Editing a minibinder against a PadR family protein

The target was the transcription regulator PadR N-terminal domain-containing protein from Euryarchaeota.

Target sequence, which may be one domain of the protein: MGNREKVLKRLRKEIRSGIYSYAVLNILENGEMHGYAIRKSFENLSSGEFVPSEGALYDLLKRLQKQGLVESFWVEDTRPRKCYRLTELGKVVLKDLRREISILRNVIEKVEEVKEWKI

Starting minibinder sequence: SVPSIEKIEVMLGIASFLDDRIEAAEDTIAVMKRRGGGASPEDIAEEERELAELERLLRQMFRAYKRAVEERERALAQ

The predicted pose of the binder on its target:
Amino acid sequence: MGNREKVLKRLRKEIRSGIYSYAVLNILENGEMHGYAIRKSFENLSSGEFVPSEGALYDLLKRLQKQGLVESFWVEDTRPRKCYRLTELGKVVLKDLRREISILRNVIEKVEEVKEWKI
Amino acid sequence: SVPSIEKIEVMLGIASFLDDRIEAAEDTIAVMKRRGGGASPEDIAEEERELAELERLLRQMFRAYKRAVEERERALAQ
Repeated sequence: MGNREKVLKRLRKEIRSGIYSYAVLNILENGEMHGYAIRKSFENLSSGEFVPSEGALYDLLKRLQKQGLVESFWVEDTRPRKCYRLTELGKVVLKDLRREISILRNVIEKVEEVKEWKI
Repeated sequence: SVPSIEKIEVMLGIASFLDDRIEAAEDTIAVMKRRGGGASPEDIAEEERELAELERLLRQMFRAYKRAVEERERALAQ
């Protein structure tokens, strides 16, 4: 893997990591669901263009749990199944993150605009 | 002796791993059964046998986990 590809991979990971976290919190705001359903929600929302790998989603959910934003629990039907939901802190943080993402969206648009400011 | 917190956490980790493998296997079987999947009936049957074994192991581990939690809770209530 060349240097350009290594740099791109690192920067892509940085950009996507925060967005994946935000997306998971939004998905879970609609209700508790098992891990595979969360992944399918990513596929549906992004038309497959922006879907974390199975391992990446698992690691992300573990991090969100350690941060107190998400909790897991077991549901027993025909078999035990691990499910996830937002904690109370997760709901509060999600609301704050929406404000931050709104600001970020505006800033990104302005940064991407080609304007010359000559002194 | 009373099951340790660490032992219970290991049990739960194994259960989580098995749950993840079961969901992946269910998706694989679903893909195999779709039009254009290319899988023979024998291939599908092999995957279904593996899925059933994973489900058996998960139920077994989850029962053991629940017993360990119950034993620890009883011991701590004394």

All structures and outcomes described here are computed predictions, and none was measured in an experiment.

Mutant 1. Changing D to W at position 19 and E to Q at position 23, both in the binder's first helix, gave a large predicted loss against the starting design, which remained the parent. Both acids had formed salt bridges with target R79, and E23 had also reached target H34, Y36 and R81. The mutant could not be placed reliably on the target. Removing negative charge beside arginines is a plausible cause, as is the bulk of tryptophan, but the edits were not tested separately.

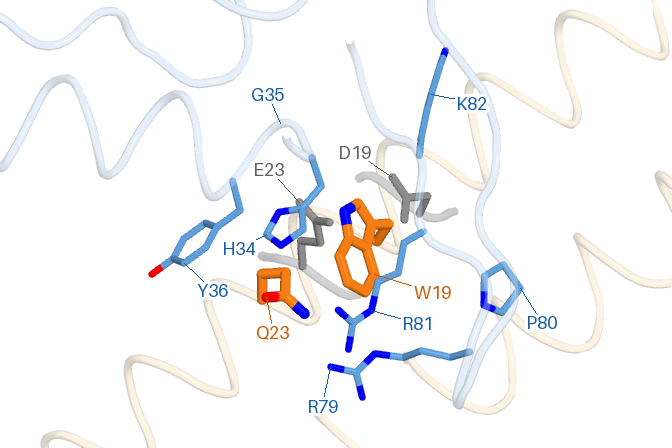
D to W at position 19 and E to Q at position 23, with old side chains in gray, new ones in orange, and target residues including H34, Y36, R79 and R81 in blue. Throughout, dashed lines are the polar contacts of just the one model drawn; only those that persist from model to model count as bonds in the text.

Mutant 2. The edit F to Y at position 62, in the second helix, made a much poorer predicted binder. F62 had rested against target W74, E76 and P80, whereas the tyrosine version had no dependable binding geometry. Tyrosine adds only a hydroxyl, which this parent may have been unable to accommodate, but the contacts do not explain so large an effect.

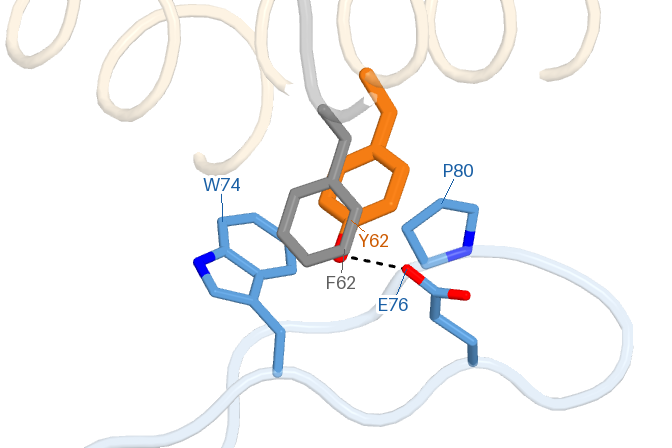
F to Y at position 62, beside target W74, E76 and P80.

Mutant 3. With S to D at position 16, D to V at position 20, R to M at position 21 and L to H at position 58, computed binding went down sharply. In the parent, S16 hydrogen-bonded to target K82, R21 paired with target E54, and L58 lay against target P80, while D20 had no consistent partner. The mutant's placement was too uncertain to show what replaced these contacts, and no single edit can be blamed.

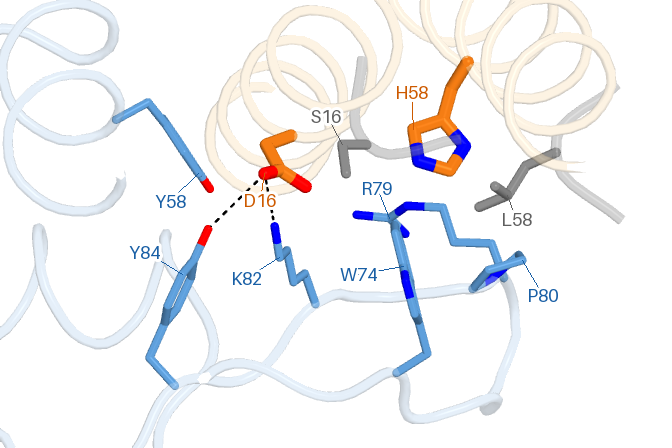
S to D at position 16 and L to H at position 58, with target residues including Y58, W74, P80 and K82.

Mutant 4. Combining A to I at position 15, R to S at position 59, F to M at position 62 and E to A at position 73 greatly reduced predicted binding. Binder A15 and F62 had both touched target W74, and R59 had hydrogen-bonded to the backbone of target T78. Binder E73 had made no lasting contact. No reliable complex emerged. Reshaping the surface that met the target's tryptophan may have hurt, though the effects cannot be separated.

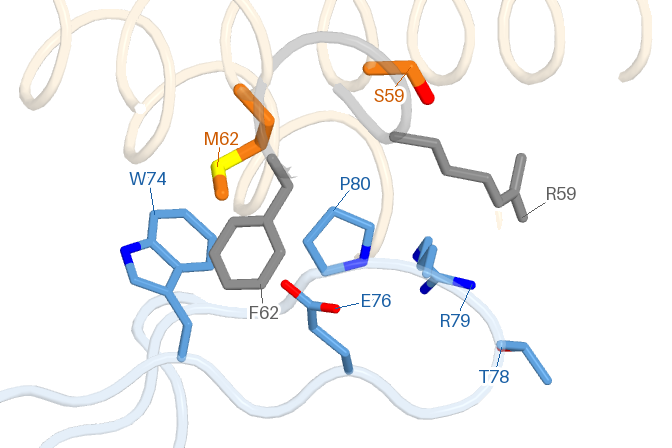
F to M at position 62 and R to S at position 59, near target W74, E76, T78, R79 and P80.

Mutant 5. Changing L to E at position 12, in the first helix, improved predicted binding. Leucine had simply leaned on target W74. Glutamate kept that contact, hydrogen-bonded to the same residue and formed a salt bridge with target K82. It probably suited the site because its carbon stem can lie against a ring while its carboxylate meets polar groups. Binder S16 lost its hydrogen bond to target K82, but D19 gained one to that lysine's backbone and touched target R81, and binder A24 met target Y36. This mutant became the parent.

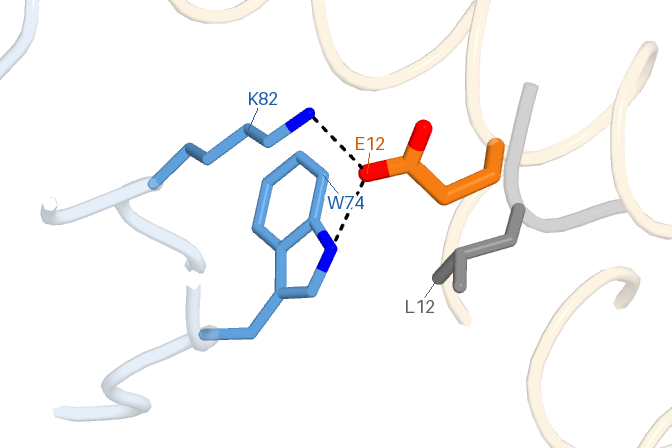
L to E at position 12, beside target W74 and K82.

Mutant 6. The edit F for the second helix's leucine, L to F at position 58, brought a predicted loss. Leucine had touched target P80, and phenylalanine reached target W74 and R79 as well. However, binder E12 and A15 lost their hold on W74, with E12 turning to target Y58 and K62. The larger ring may have shifted the first helix, so that contacts gained locally came at a cost elsewhere.

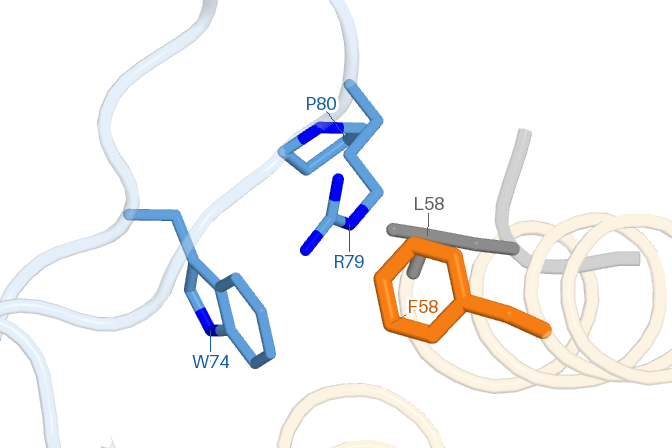
L to F at position 58, with target W74, R79 and P80.

Mutant 7. Computed binding went down with E to M at position 12. Methionine only grazed target W74 and K82, giving up glutamate's hydrogen bond and salt bridge. Binder S16 regained its hydrogen bond to K82, but that apparently did not compensate. The comparison suggests that a long, flexible side chain was not enough without the carboxylate.

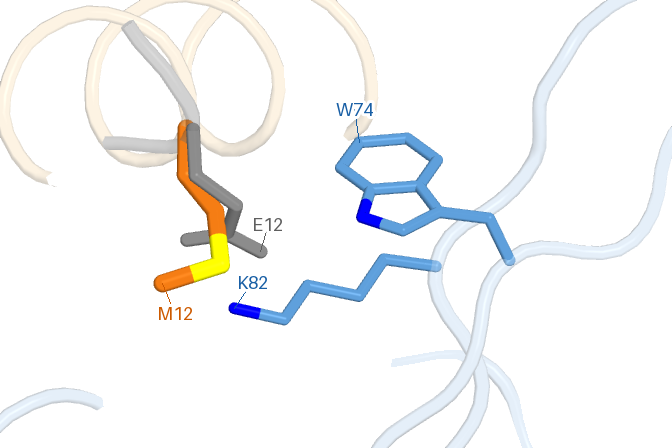
E to M at position 12, next to target W74 and K82.

Mutant 8. Changing L to W at position 58 made a poorer predicted binder. Tryptophan kept the contact with target P80 and added target R79, but binder E12 and A15 again came away from target W74, and E12 and S16 met target Y58. Both aromatic replacements thus disturbed the same region, suggesting that leucine's smaller size let the first helix sit more favorably.

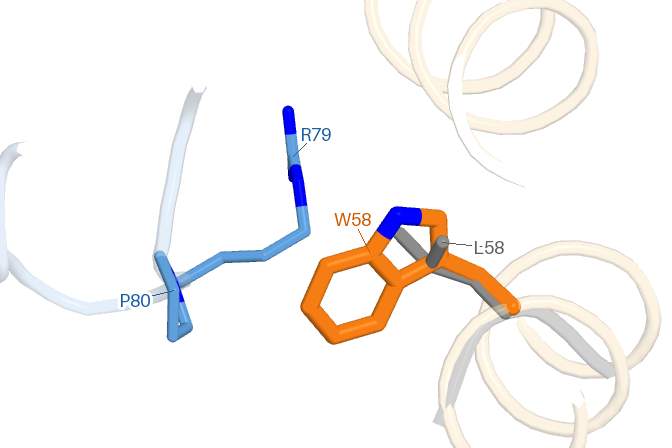
L to W at position 58, near target R79 and P80, with the old binder laid onto the new pose.

Mutant 9. Predicted binding was reduced by E to Y at position 12. Tyrosine lay against target W74 and K82 and hydrogen-bonded to target S72, but the salt bridge to K82 and the hydrogen bond to W74 were gone. Binder A24 also left target Y36. Leucine, methionine and tyrosine had now all fared worse than glutamate, which points to a preference for negative charge here.

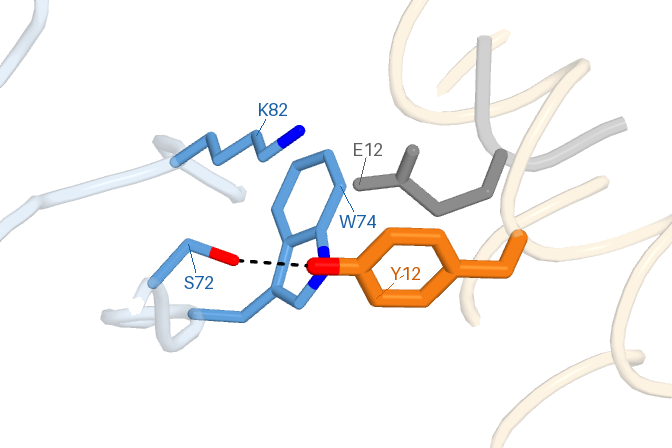
E to Y at position 12, with target S72, W74 and K82.

Mutant 10. The charge reversal D to K at position 19 caused a large predicted loss. Aspartate had touched target W74 and R81, paired with target R79 and hydrogen-bonded to the backbone of target K82. With lysine, no trustworthy bound arrangement was found. A positive side chain would probably be repelled by the arginines, and it cannot accept a hydrogen bond as aspartate does.

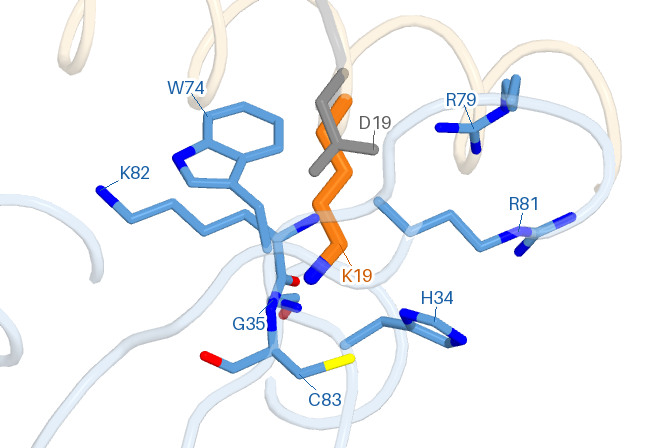
D to K at position 19, with the mutant laid onto the parent's pose among target residues including W74, R79, R81 and K82.

Mutant 11. With Y to V at position 65, in the second helix, computed binding went down. Tyrosine had only brushed target W74, and valine made no consistent contact. Elsewhere, binder D19 lost its contact with W74 and its bond to the backbone of target K82, while the first helix gained contacts with target Y58 and R39. The tyrosine may have supported the interface indirectly, since its own contact explains little.

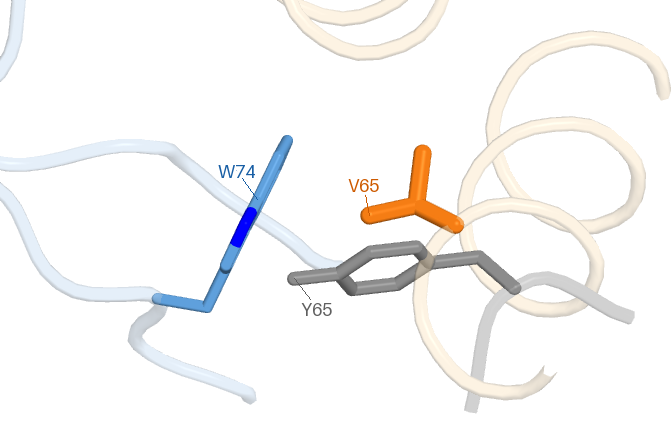
Y to V at position 65, near target W74.

Mutant 12. Pairing S to M at position 16 with D to M at position 27 gave a poorer predicted binder. M16 settled against target Y58, which serine had only skimmed. M27, however, kept just a glancing contact with target Y36, where aspartate had packed, hydrogen-bonded and also formed a salt bridge with target K40. Binder E12 and D19 lost hydrogen bonds too. The lost polar contacts may have outweighed the new packing, although neither edit was tried alone.

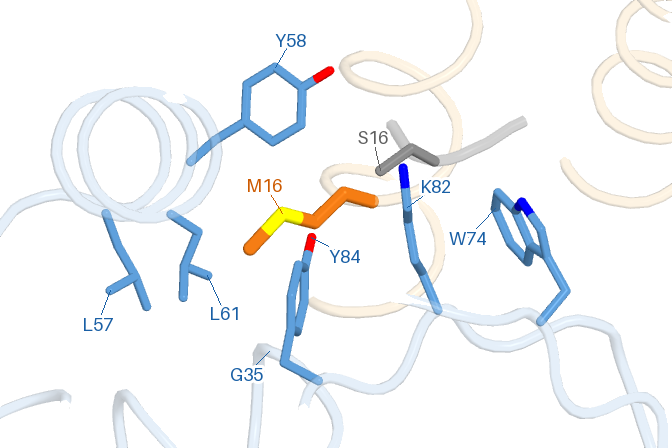
S to M at position 16, among target residues including Y58, W74, K82 and Y84.

Mutant 13. Together, F to Y at position 17, D to F at position 20, E to D at position 23 and R to W at position 59 produced a predicted gain. Binder D20 had sat near the like charge of target E54, whereas F20 nestled against target G35, L57, Y58 and Y84. Y17 also reached target Y58, where F17 had lacked a stable partner. D23 kept the contact with target Y36 and made salt bridges to target R79 and R81, which E23 lacked in this parent. W59 lay on target R79 and P80, replacing arginine's bond to the backbone of target T78. Binder E26 lost its salt bridge to R79. Less repulsion, more aromatic packing and better charge pairing could each have helped. All four edits were carried into the new parent.

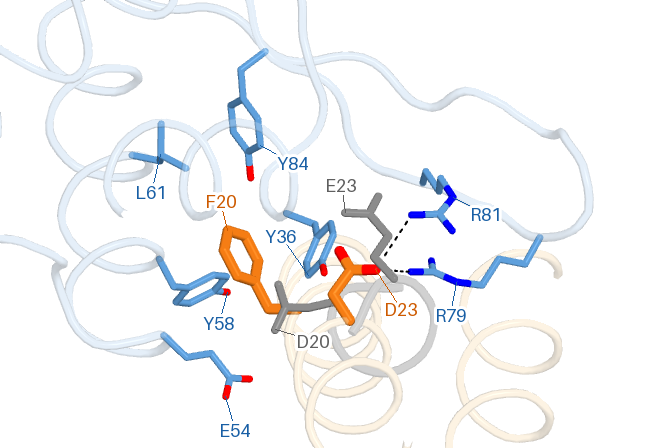
E to D at position 23 and D to F at position 20, with target residues including Y36, E54, Y58, R79 and R81.

Mutant 14. Changing S to V at position 16 and I to A at position 22 made a better predicted binder. Valine gave up serine's hydrogen bond to target K82, but stayed against target W74 and K82 and added target Y58. Alanine still touched target R79, as isoleucine had. Binder F20 gained target Y36 and R39, and D23 hydrogen-bonded to target H34, although D19 lost its contact with W74 and its salt bridge to R79. A compact nonpolar group among the rings and less bulk beside the arginine may have let the helix settle better. Both edits were kept, and this mutant became the parent.

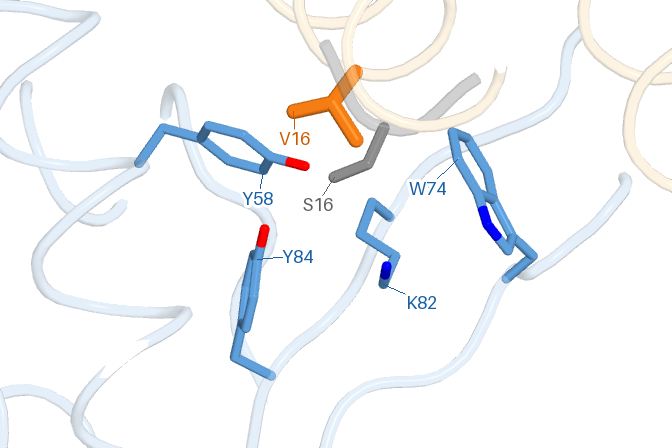
S to V at position 16, with target Y58, W74, K82 and Y84.

Mutant 15. The edit Y to I at position 65 reduced predicted binding. A faint contact with target W74 disappeared and no other contact changed, so the contacts leave the loss largely unexplained. Isoleucine and valine both branch close to the backbone and lack a ring, and either may support the binder's own helical structure less well than tyrosine.

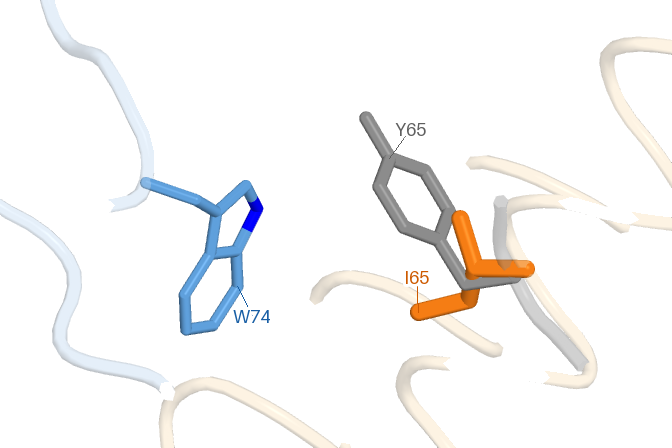
Y to I at position 65, beside target W74.

Mutant 16. When F to Y at position 62 was tried on this later parent, predicted binding was essentially unchanged. Tyrosine preserved the packing against target W74, E76 and P80 and added a hydrogen bond to E76, but the parent kept phenylalanine. The same edit had caused a large predicted loss in mutant 2, so its effect depended on the surrounding sequence.

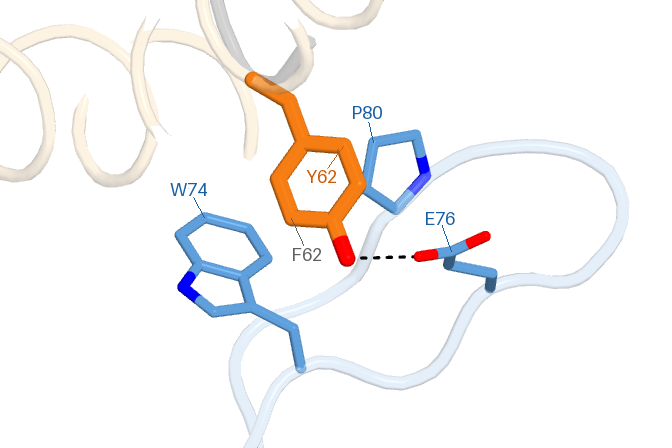
F to Y at position 62, with target W74, E76 and P80.

Mutant 17. Computed binding stayed about level with R to H at position 21. Arginine had no regular partner in this parent, while histidine touched and hydrogen-bonded to target E54, which binder Y17 now met as well. Such a bond may add little because it replaces bonds to water. The edit was not carried forward.

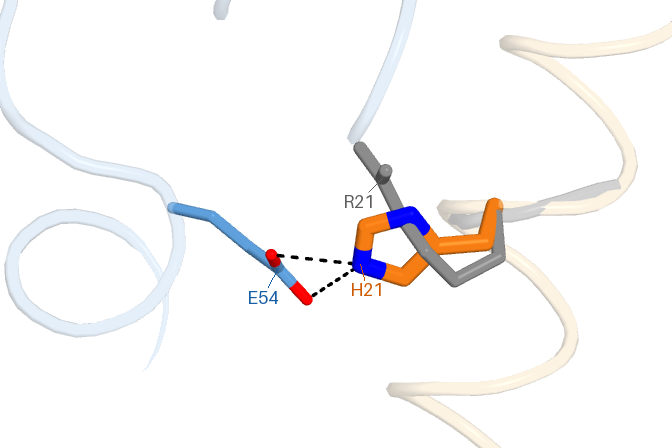
R to H at position 21, next to target E54.

The best design overall was mutant 14, a far better predicted binder than the starting design, with a confidently modelled interface. It carried L to E at position 12, S to V at position 16, F to Y at position 17, D to F at position 20, I to A at position 22, E to D at position 23 and R to W at position 59.

Final sequence: SVPSIEKIEVMEGIAVYLDFRADAAEDTIAVMKRRGGGASPEDIAEEERELAELERLLWQMFRAYKRAVEERERALAQ

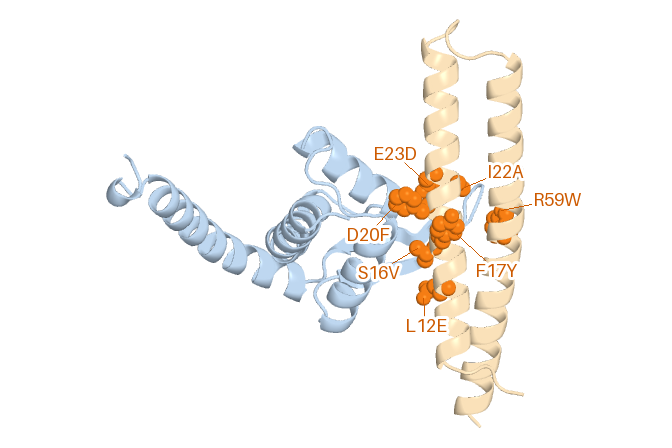
The whole final complex, with the target in pale blue, the binder in pale orange and side chains that differ from the start as orange spheres.

Against this target, the predictions favored a first helix that offers acids to the target's basic residues: E12 for target K82 and the neighboring W74, D19 for target R81 and the K82 backbone, D23 and E26 for target R79 and R81, and D27 for target K40 and nearby Y36. Between these acids, the best design held small nonpolar residues at positions 15, 16, 22 and 24, and an aromatic ring at position 20 against target G35, Y36, R39 and E54. On the second helix, it used L58, W59 and F62 to cover the target's stretch from W74 to P80, flanked by salt bridges from binder E55 to target R79 and from binder K66 to target E76. Among the retained edits, only glutamate at position 12 was tested alone, so the others are supported as groups.

The predictions disfavored uncharged replacements at binder position 12, positive charge at 19, large aromatics at 58, and valine or isoleucine in place of Y65. Combinations that removed the acids at 19 and 23, or at 27, also fared poorly. Extra contacts did not by themselves bring a predicted gain, so each edit is best judged by its effect on the whole modelled interface.